# Side-chain changes in a minibinder against an Enterococcus thioredoxin domain-containing protein

Target sequence: MVKQNEKAMLNQEKERAAVVLADNETCVLFFYKDTCADCQKVYPTVYEEDQGENNIVFINLNQPKNRHYIKTYTLEKVPTFVTPKRRYVGTDTRKIQQLIAENNDERSED

Starting binder sequence: MKSREELIKVLNELREMAKKTGNYLKVMGAISELAEEMGGGSEILKELADVIFDNSDDDNAETAIKYIDEFLKKLQ

Modelled complex:
Amino acid sequence: MVKQNEKAMLNQEKERAAVVLADNETCVLFFYKDTCADCQKVYPTVYEEDQGENNIVFINLNQPKNRHYIKTYTLEKVPTFVTPKRRYVGTDTRKIQQLIAENNDERSED
Amino acid sequence: MKSREELIKVLNELREMAKKTGNYLKVMGAISELAEEMGGGSEILKELADVIFDNSDDDNAETAIKYIDEFLKKLQ
């Protein structure tokens, strides 16, 4: 478990994928910098929460093509989590998991 | 010539914003917007964004101001 999450973080750092968001994106947006210690601390938890659910969009700001999101989402710090209804800036994994769970519930609503 | 003078003006505006906000991510957002508006000067602004982002460890804007000043020296 821990080894696989660490390996996933290293692969993401190497690729630094450019992300295009849908207009109506309802997933949790996870904005991070892969060299940031706070981001590295929470990444395994976020990765595990995404497994099999595909409910989190990982947006690595080390990729220059993703930096326009800084203004779009008024980012002042990383890590930052954004949903249609909520925003959390910080590293408290309980708050992060709660935000993800609440967003999952809201996405299943009609 | 005209592009150079306009770029110096933009860099000074970014420097003042960095001082006012004290936050490098806000500077990065401004750089992205200005690069789009300028078109012709966007390569230099992209380089500036990369060095600021790669070298900023804290939220403050000290690194941003340092590199803005270095880029201003190159143009003057």

The target was a thioredoxin domain-containing protein from Enterococcus, possibly a single domain of it, and the binder had 76 residues. The site on the target combined a helical stretch carrying Arg67, Ile70 and Lys71 with loops carrying Lys33, Leu61, Asn62, Leu75, Glu76 and Lys77. All structures and binding effects described here came from computation, and none was measured.

At the start, Leu25 on the binder's second helix lay against the target's Ile70 and the loop from Leu75 to Lys77. Phe53, on the binder's third helix, sat among the target's Lys33, Leu61, Asn62 and Arg67. Salt bridges flanked these nonpolar side chains. Each round was compared with the best design up to that point, called the reference.

## The nonpolar patch and its neighbours

Round 1 changed leucine 25 to phenylalanine and methionine 28 to glutamate. There was reason to expect that the pair made binding to the target weaker. The ring kept the leucine's partners and also reached the target's Leu61 and Val78. However, Glu28 found no stable partner where methionine had rested against the target's Arg67, and the binder's Asn23 and Phe53 stopped packing against the target's Glu76 and Asn62, respectively. Those losses may have outweighed the ring's wider reach.

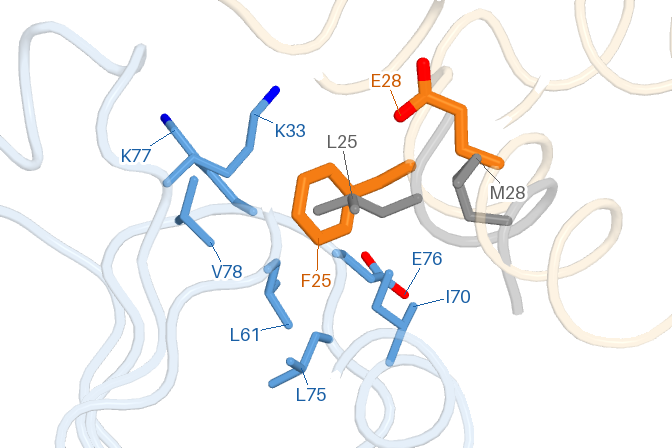
Leucine 25 to phenylalanine and methionine 28 to glutamate, with old side chains gray, new ones orange, and target residues including Leu61, Ile70 and Val78 blue. Throughout, dashed lines are the polar contacts of just the one model drawn; the discussion ignores those that don't recur across predictions.

Round 2 changed leucine 25 to alanine and phenylalanine 53 to leucine. In their presence, predicted binding appeared greatly diminished. The variant could not be placed reliably on the target, so its contacts were unknown. Both changes shrank well-packed side chains, which plausibly left too little nonpolar surface to hold the two helices against the site.

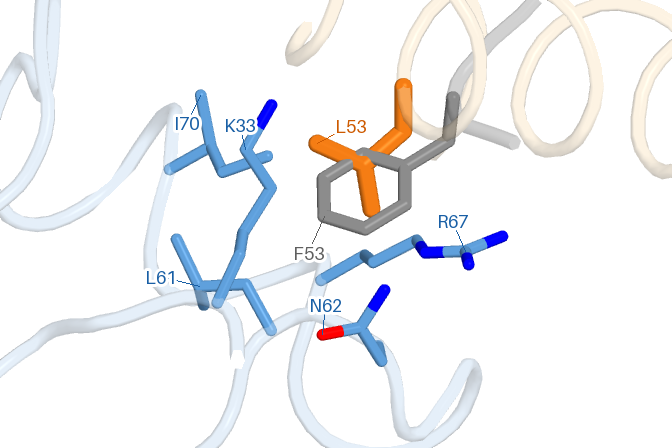
Phenylalanine 53 to leucine, beside the target's Lys33, Leu61, Asn62, Arg67 and Ile70.

Round 3 changed leucine 25 to glutamate and glycine 29 to proline. Per the model, this probably impaired recognition of the target severely, and no dependable complex emerged. Glutamate would have brought a negative charge up to the target's nonpolar Ile70 and acidic Glu76. Proline, which lacks a backbone amide hydrogen, may also have distorted the binder's second helix.

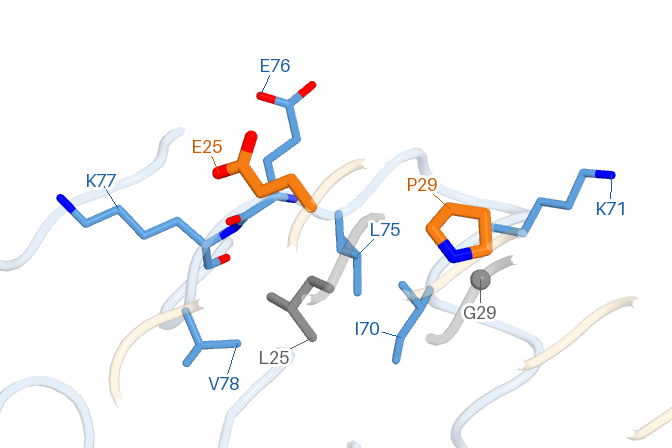
Leucine 25 to glutamate and glycine 29 to proline, laid onto the earlier design's pose near the target's Ile70, Lys71, Leu75 and Glu76.

## Around the target's Glu76 and Arg67

Round 4 changed lysine 26 to leucine and aspartate 50 to asparagine. Predicted affinity after these changes was reduced. In the reference, Lys26 formed a salt bridge with the target's Glu76, and Asp50 formed one with its Arg67. The variant's position was uncertain, but neither neutral replacement could have kept its charge pair, a likely cost.

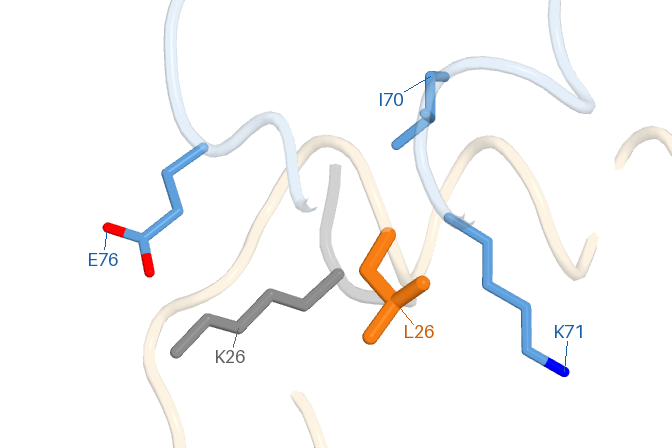
Lysine 26 to leucine, with the target's Ile70, Lys71 and Glu76.

Round 5 changed glycine 29 to glutamate and aspartate 50 to serine. This binder was predicted to underperform the reference by a wide margin, and its bound arrangement was unresolved. Gly29 had only grazed the target's Ile70 and Lys71, perhaps in a gap too narrow for a larger residue. Serine, meanwhile, removed the charge that had paired with the target's Arg67.

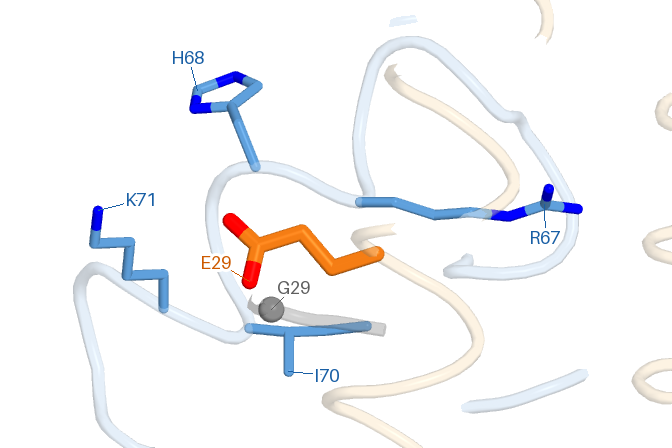
Glycine 29 to glutamate, facing the target's Arg67, His68, Ile70 and Lys71.

Round 6 changed asparagine 23 to aspartate and methionine 28 to leucine. There was reason to expect much weaker binding. No trustworthy structure was available to show why. Asn23 had formed a hydrogen bond to the backbone of the target's Glu76, and aspartate would have replaced its amide donor with a negative charge beside that acidic residue. Leucine might also have fitted the target's Arg67 less well than methionine had.

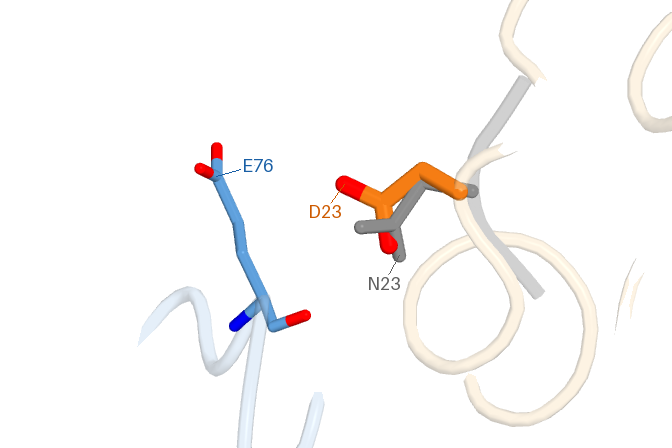
Asparagine 23 to aspartate, next to the target's Glu76.

Round 7 changed aspartate 50 to glutamate and phenylalanine 53 to threonine. With both present, modelled binding appeared sharply diminished, and the binder had no well-defined placement. Glutamate kept the charge that had met the target's Arg67, though on a longer arm. Threonine, small and poorly suited to helices, probably could not cover the surface the ring had occupied.

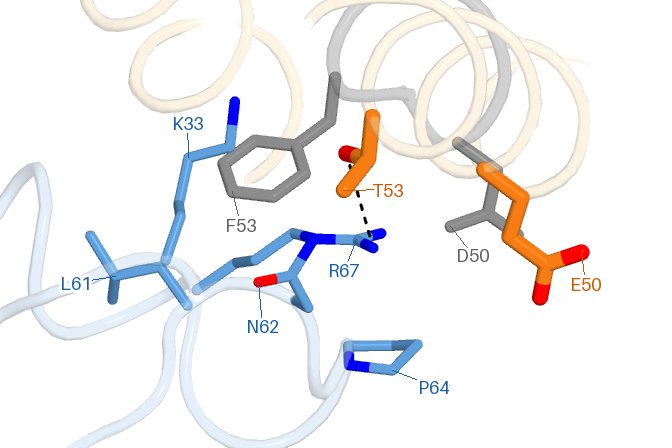
Phenylalanine 53 to threonine and aspartate 50 to glutamate, with the target's Lys33, Leu61, Asn62, Pro64 and Arg67.

## Along the target's helix and at Lys77

Round 8 changed serine 32 to tyrosine and aspartate 59 to glutamine. Per the model, the pair probably enhanced recognition of the target, and the variant became the reference. Serine had scarcely reached the target's His68, whereas tyrosine lay against both Arg67 and His68, whose flat groups suit an aromatic ring. Gln59 still touched the target's Lys77 but gave up the salt bridge.

Nearby contacts shifted too. The binder's Met28 moved from the target's Arg67 to Ile70, its Glu36 replaced Glu33 in the salt bridge to the target's Lys71, and its Asp54 gained one with Arg67. Fuller coverage of the target's helix seemed the likeliest explanation, although neither change was tested alone.

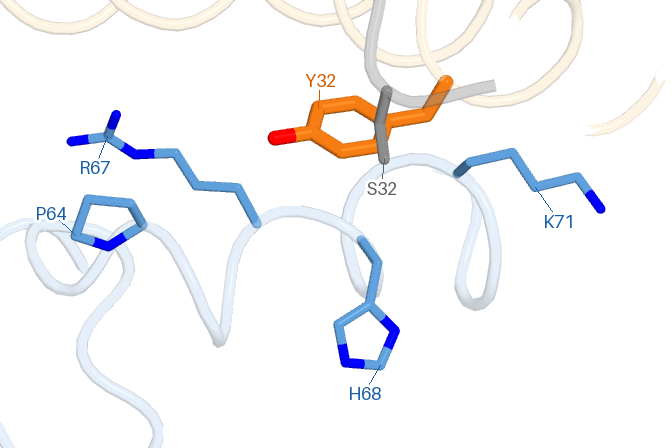
Serine 32 to tyrosine, with the target's Pro64, Arg67, His68 and Lys71.

Round 9 changed phenylalanine 53 to tyrosine and glutamine 59 to leucine. Computed affinity afterwards was greatly reduced, with no credible bound structure. The added hydroxyl may have been hard to accommodate near the target's Leu61. Leucine also removed a polar side chain from a binder loop beside the target's charged Lys77.

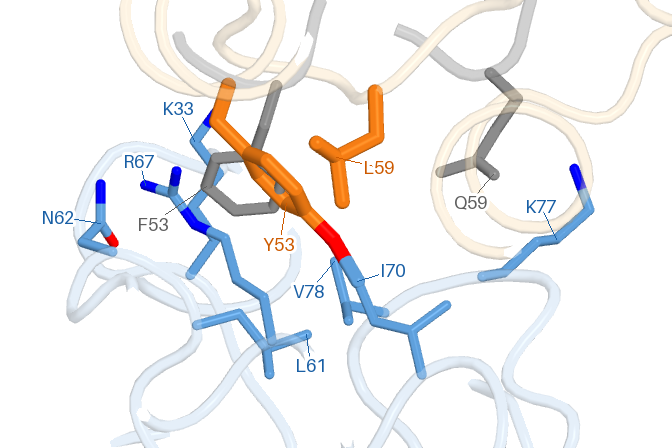
Phenylalanine 53 to tyrosine and glutamine 59 to leucine, with target residues including Lys33, Leu61, Arg67 and Lys77.

Round 10 changed methionine 28 to isoleucine and glutamate 37 to lysine. This binder was predicted to outbind the reference, and both changes were carried forward. Ile28 rested on the target's Ile70 as methionine had, and the binder's Phe53 now reached Ile70 too. Position 37 made no lasting target contact before or after. The less flexible isoleucine may have firmed up the nonpolar cluster, but the contacts explained little, and an effect of the charge reversal could not be excluded.

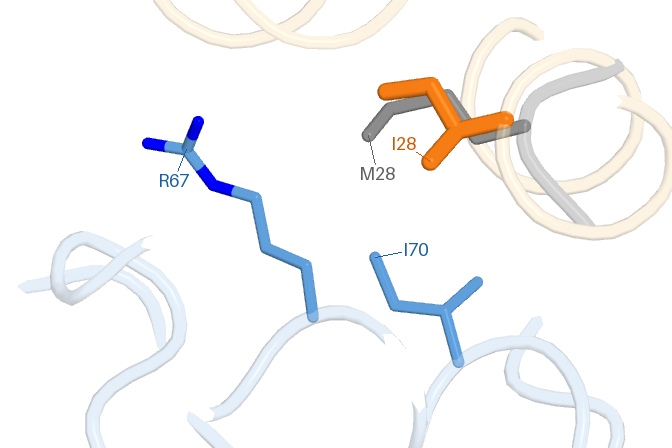
Methionine 28 to isoleucine, beside the target's Arg67 and Ile70.

## The pocket lined by the target's Lys33 and Leu61

Round 11 changed tyrosine 24 to methionine and phenylalanine 53 to methionine. There was reason to expect that these made binding far weaker. In the reference, Tyr24 formed a hydrogen bond with the target's Lys33, which Met24 merely leaned against. Met53 added a backbone hydrogen bond to the target's Asn62 but no longer packed against it or Ile70. The binder's Leu25 picked up the target's Leu75, while its Asp54 lost the salt bridge to Arg67. Flexible chains seemed poor substitutes for the two rings.

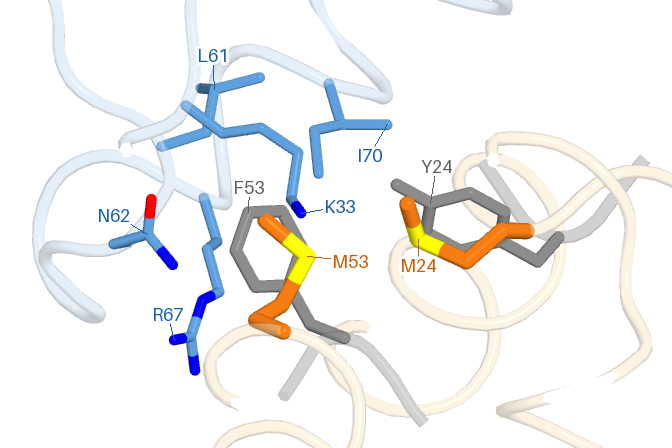
Phenylalanine 53 to methionine and tyrosine 24 to methionine, with the target's Lys33, Leu61, Asn62, Arg67 and Ile70.

Round 12 changed aspartate 50 to glutamate and phenylalanine 53 to tyrosine. In their presence, computed binding appeared heavily diminished, and the complex was too uncertain to read. Both changes were conservative, but each lengthened a side chain that had touched the target's Arg67. This suggested little spare room there, without showing which change mattered.

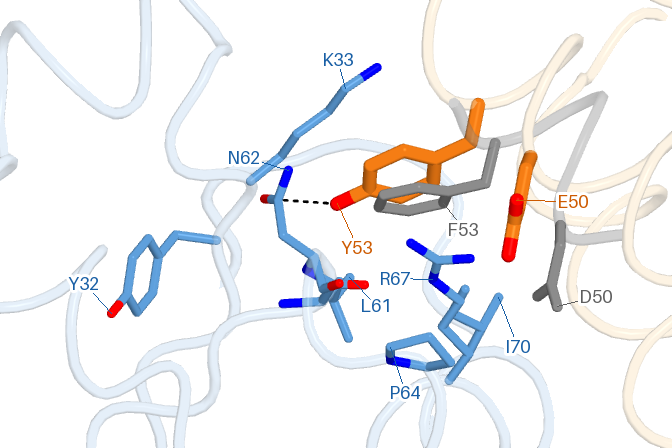
Phenylalanine 53 to tyrosine and aspartate 50 to glutamate, near the target's own Tyr32, Lys33, Leu61 and Arg67.

Round 13 changed glutamate 33 to histidine and phenylalanine 53 to asparagine. Per the model, recognition of the target was probably badly impaired. His33 touched the target's Lys71 as glutamate had. Asn53 formed hydrogen bonds with the target's Lys33 and Asn62 but lost contact with Leu61 and Ile70. The binder's Glu36 and Asp54 lost their salt bridges, and its Ser56 lost a backbone hydrogen bond to the target's Lys33. Neither the new polar bonds nor added packing on the target's Leu75 and Pro64 appeared to compensate.

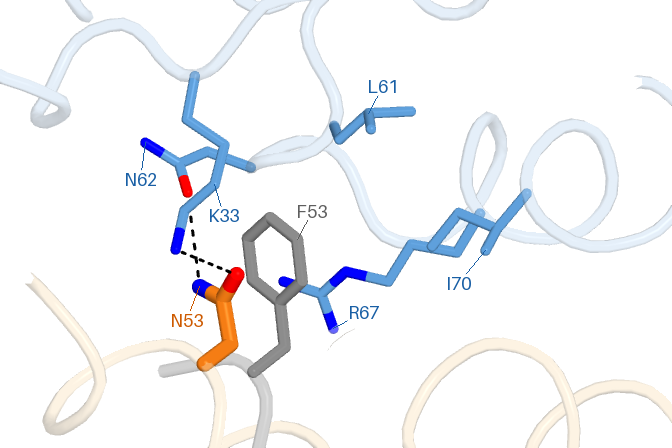
Phenylalanine 53 to asparagine, among the target's Lys33, Leu61, Asn62, Arg67 and Ile70.

Round 14 changed glutamate 33 to glutamine and phenylalanine 53 to histidine. Expected affinity after the pair was much reduced, and no reliable placement was found. Histidine kept a ring, but a smaller, more polar one that presumably suited the target's Leu61 and Ile70 less well. Glutamine also removed a negative charge near the target's Lys71.

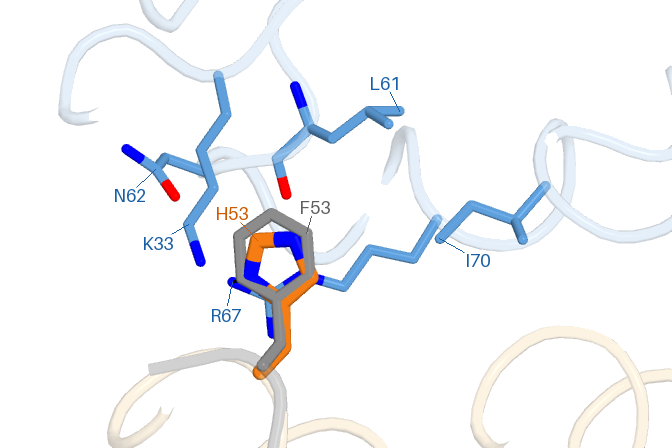
Phenylalanine 53 to histidine, with the target's Lys33, Leu61, Asn62, Arg67 and Ile70.

## The rim at the target's His68 and Lys71

Round 15 changed tyrosine 32 to lysine and phenylalanine 53 to valine. The binder was predicted to fall far short of the reference, and its contacts could not be established. Lysine would have set a positive charge where the ring had met the target's Arg67 and His68, inviting repulsion. Valine was probably too short to fill the phenylalanine's pocket.

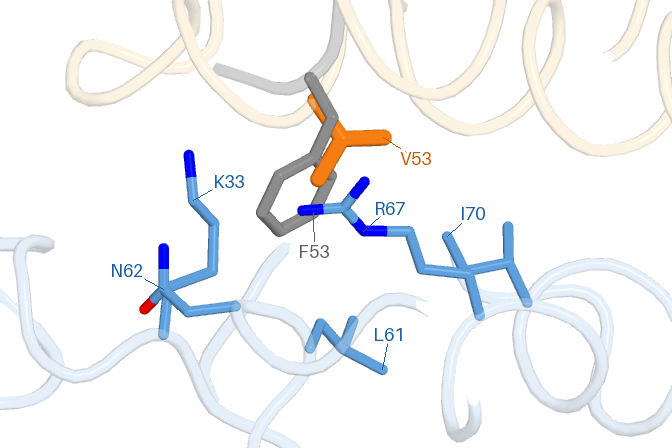
Phenylalanine 53 to valine, beside the target's Lys33, Leu61, Asn62, Arg67 and Ile70.

Round 16 changed tyrosine 32 to phenylalanine and glutamate 33 to aspartate. There was reason to expect binding neither stronger nor weaker, and the reference was kept. Phe32 retained the target's Arg67 and His68 and also reached Lys71, while Asp33 stayed against Lys71 and added a salt bridge. The tyrosine hydroxyl therefore seemed dispensable, unless the new contacts offset its loss.

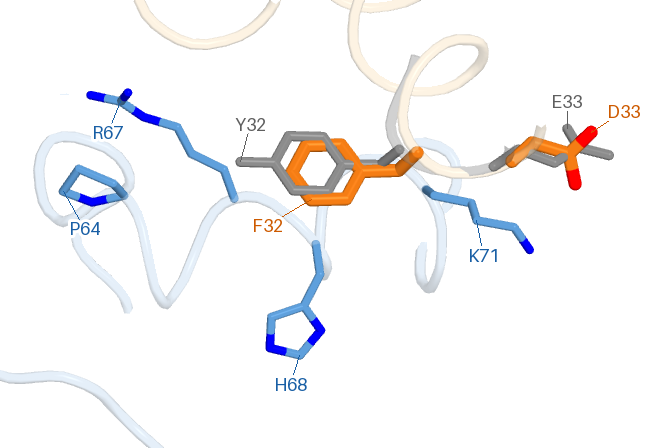
Tyrosine 32 to phenylalanine and glutamate 33 to aspartate, with the target's Pro64, Arg67, His68 and Lys71.

## The whole interface

The best design came from round 10. It carried methionine 28 to isoleucine, serine 32 to tyrosine, glutamate 37 to lysine and aspartate 59 to glutamine. It was predicted to bind far better than the starting design, and its interface was modelled with confidence.

Final binder sequence: MKSREELIKVLNELREMAKKTGNYLKVIGAIYELAEKMGGGSEILKELADVIFDNSDDQNAETAIKYIDEFLKKLQ

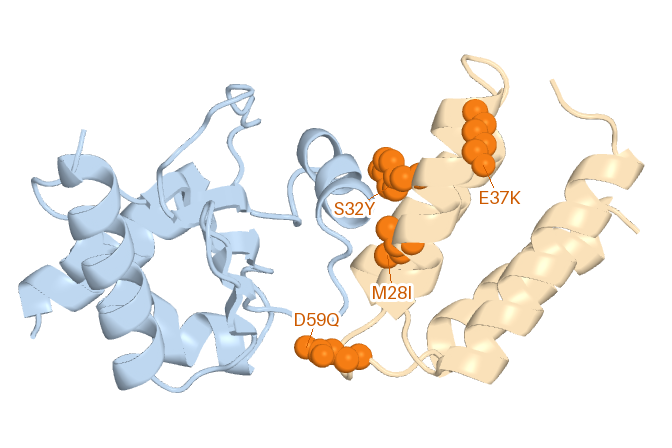
The final complex, with the target pale blue, the binder pale orange, and side chains that differ from the start as orange spheres.

The predictions favored a nonpolar centre on the binder, with Leu25, Ile28 and Phe53 converging on the target's Ile70, plus an aromatic ring at binder position 32 against the target's Arg67 and His68. Around it they favored complementary charges: the binder's Asp50 and Asp54 with the target's Arg67, Glu36 with Lys71, and Lys26 with Glu76. Hydrogen bonds tied the binder's Asn23 to the target's Glu76 backbone, and its Tyr24 and Ser56 to the target's Lys33. A salt bridge to the target's Lys77 appeared optional.

Because changes came in pairs, lessons about single positions remained inferences. The most consistent was to keep phenylalanine at binder position 53, since every variant without it fared far worse. The predictions also went against designs that shrank or charged the binder's Leu25, replaced Gly29 or Asp50, or put an acid at position 23.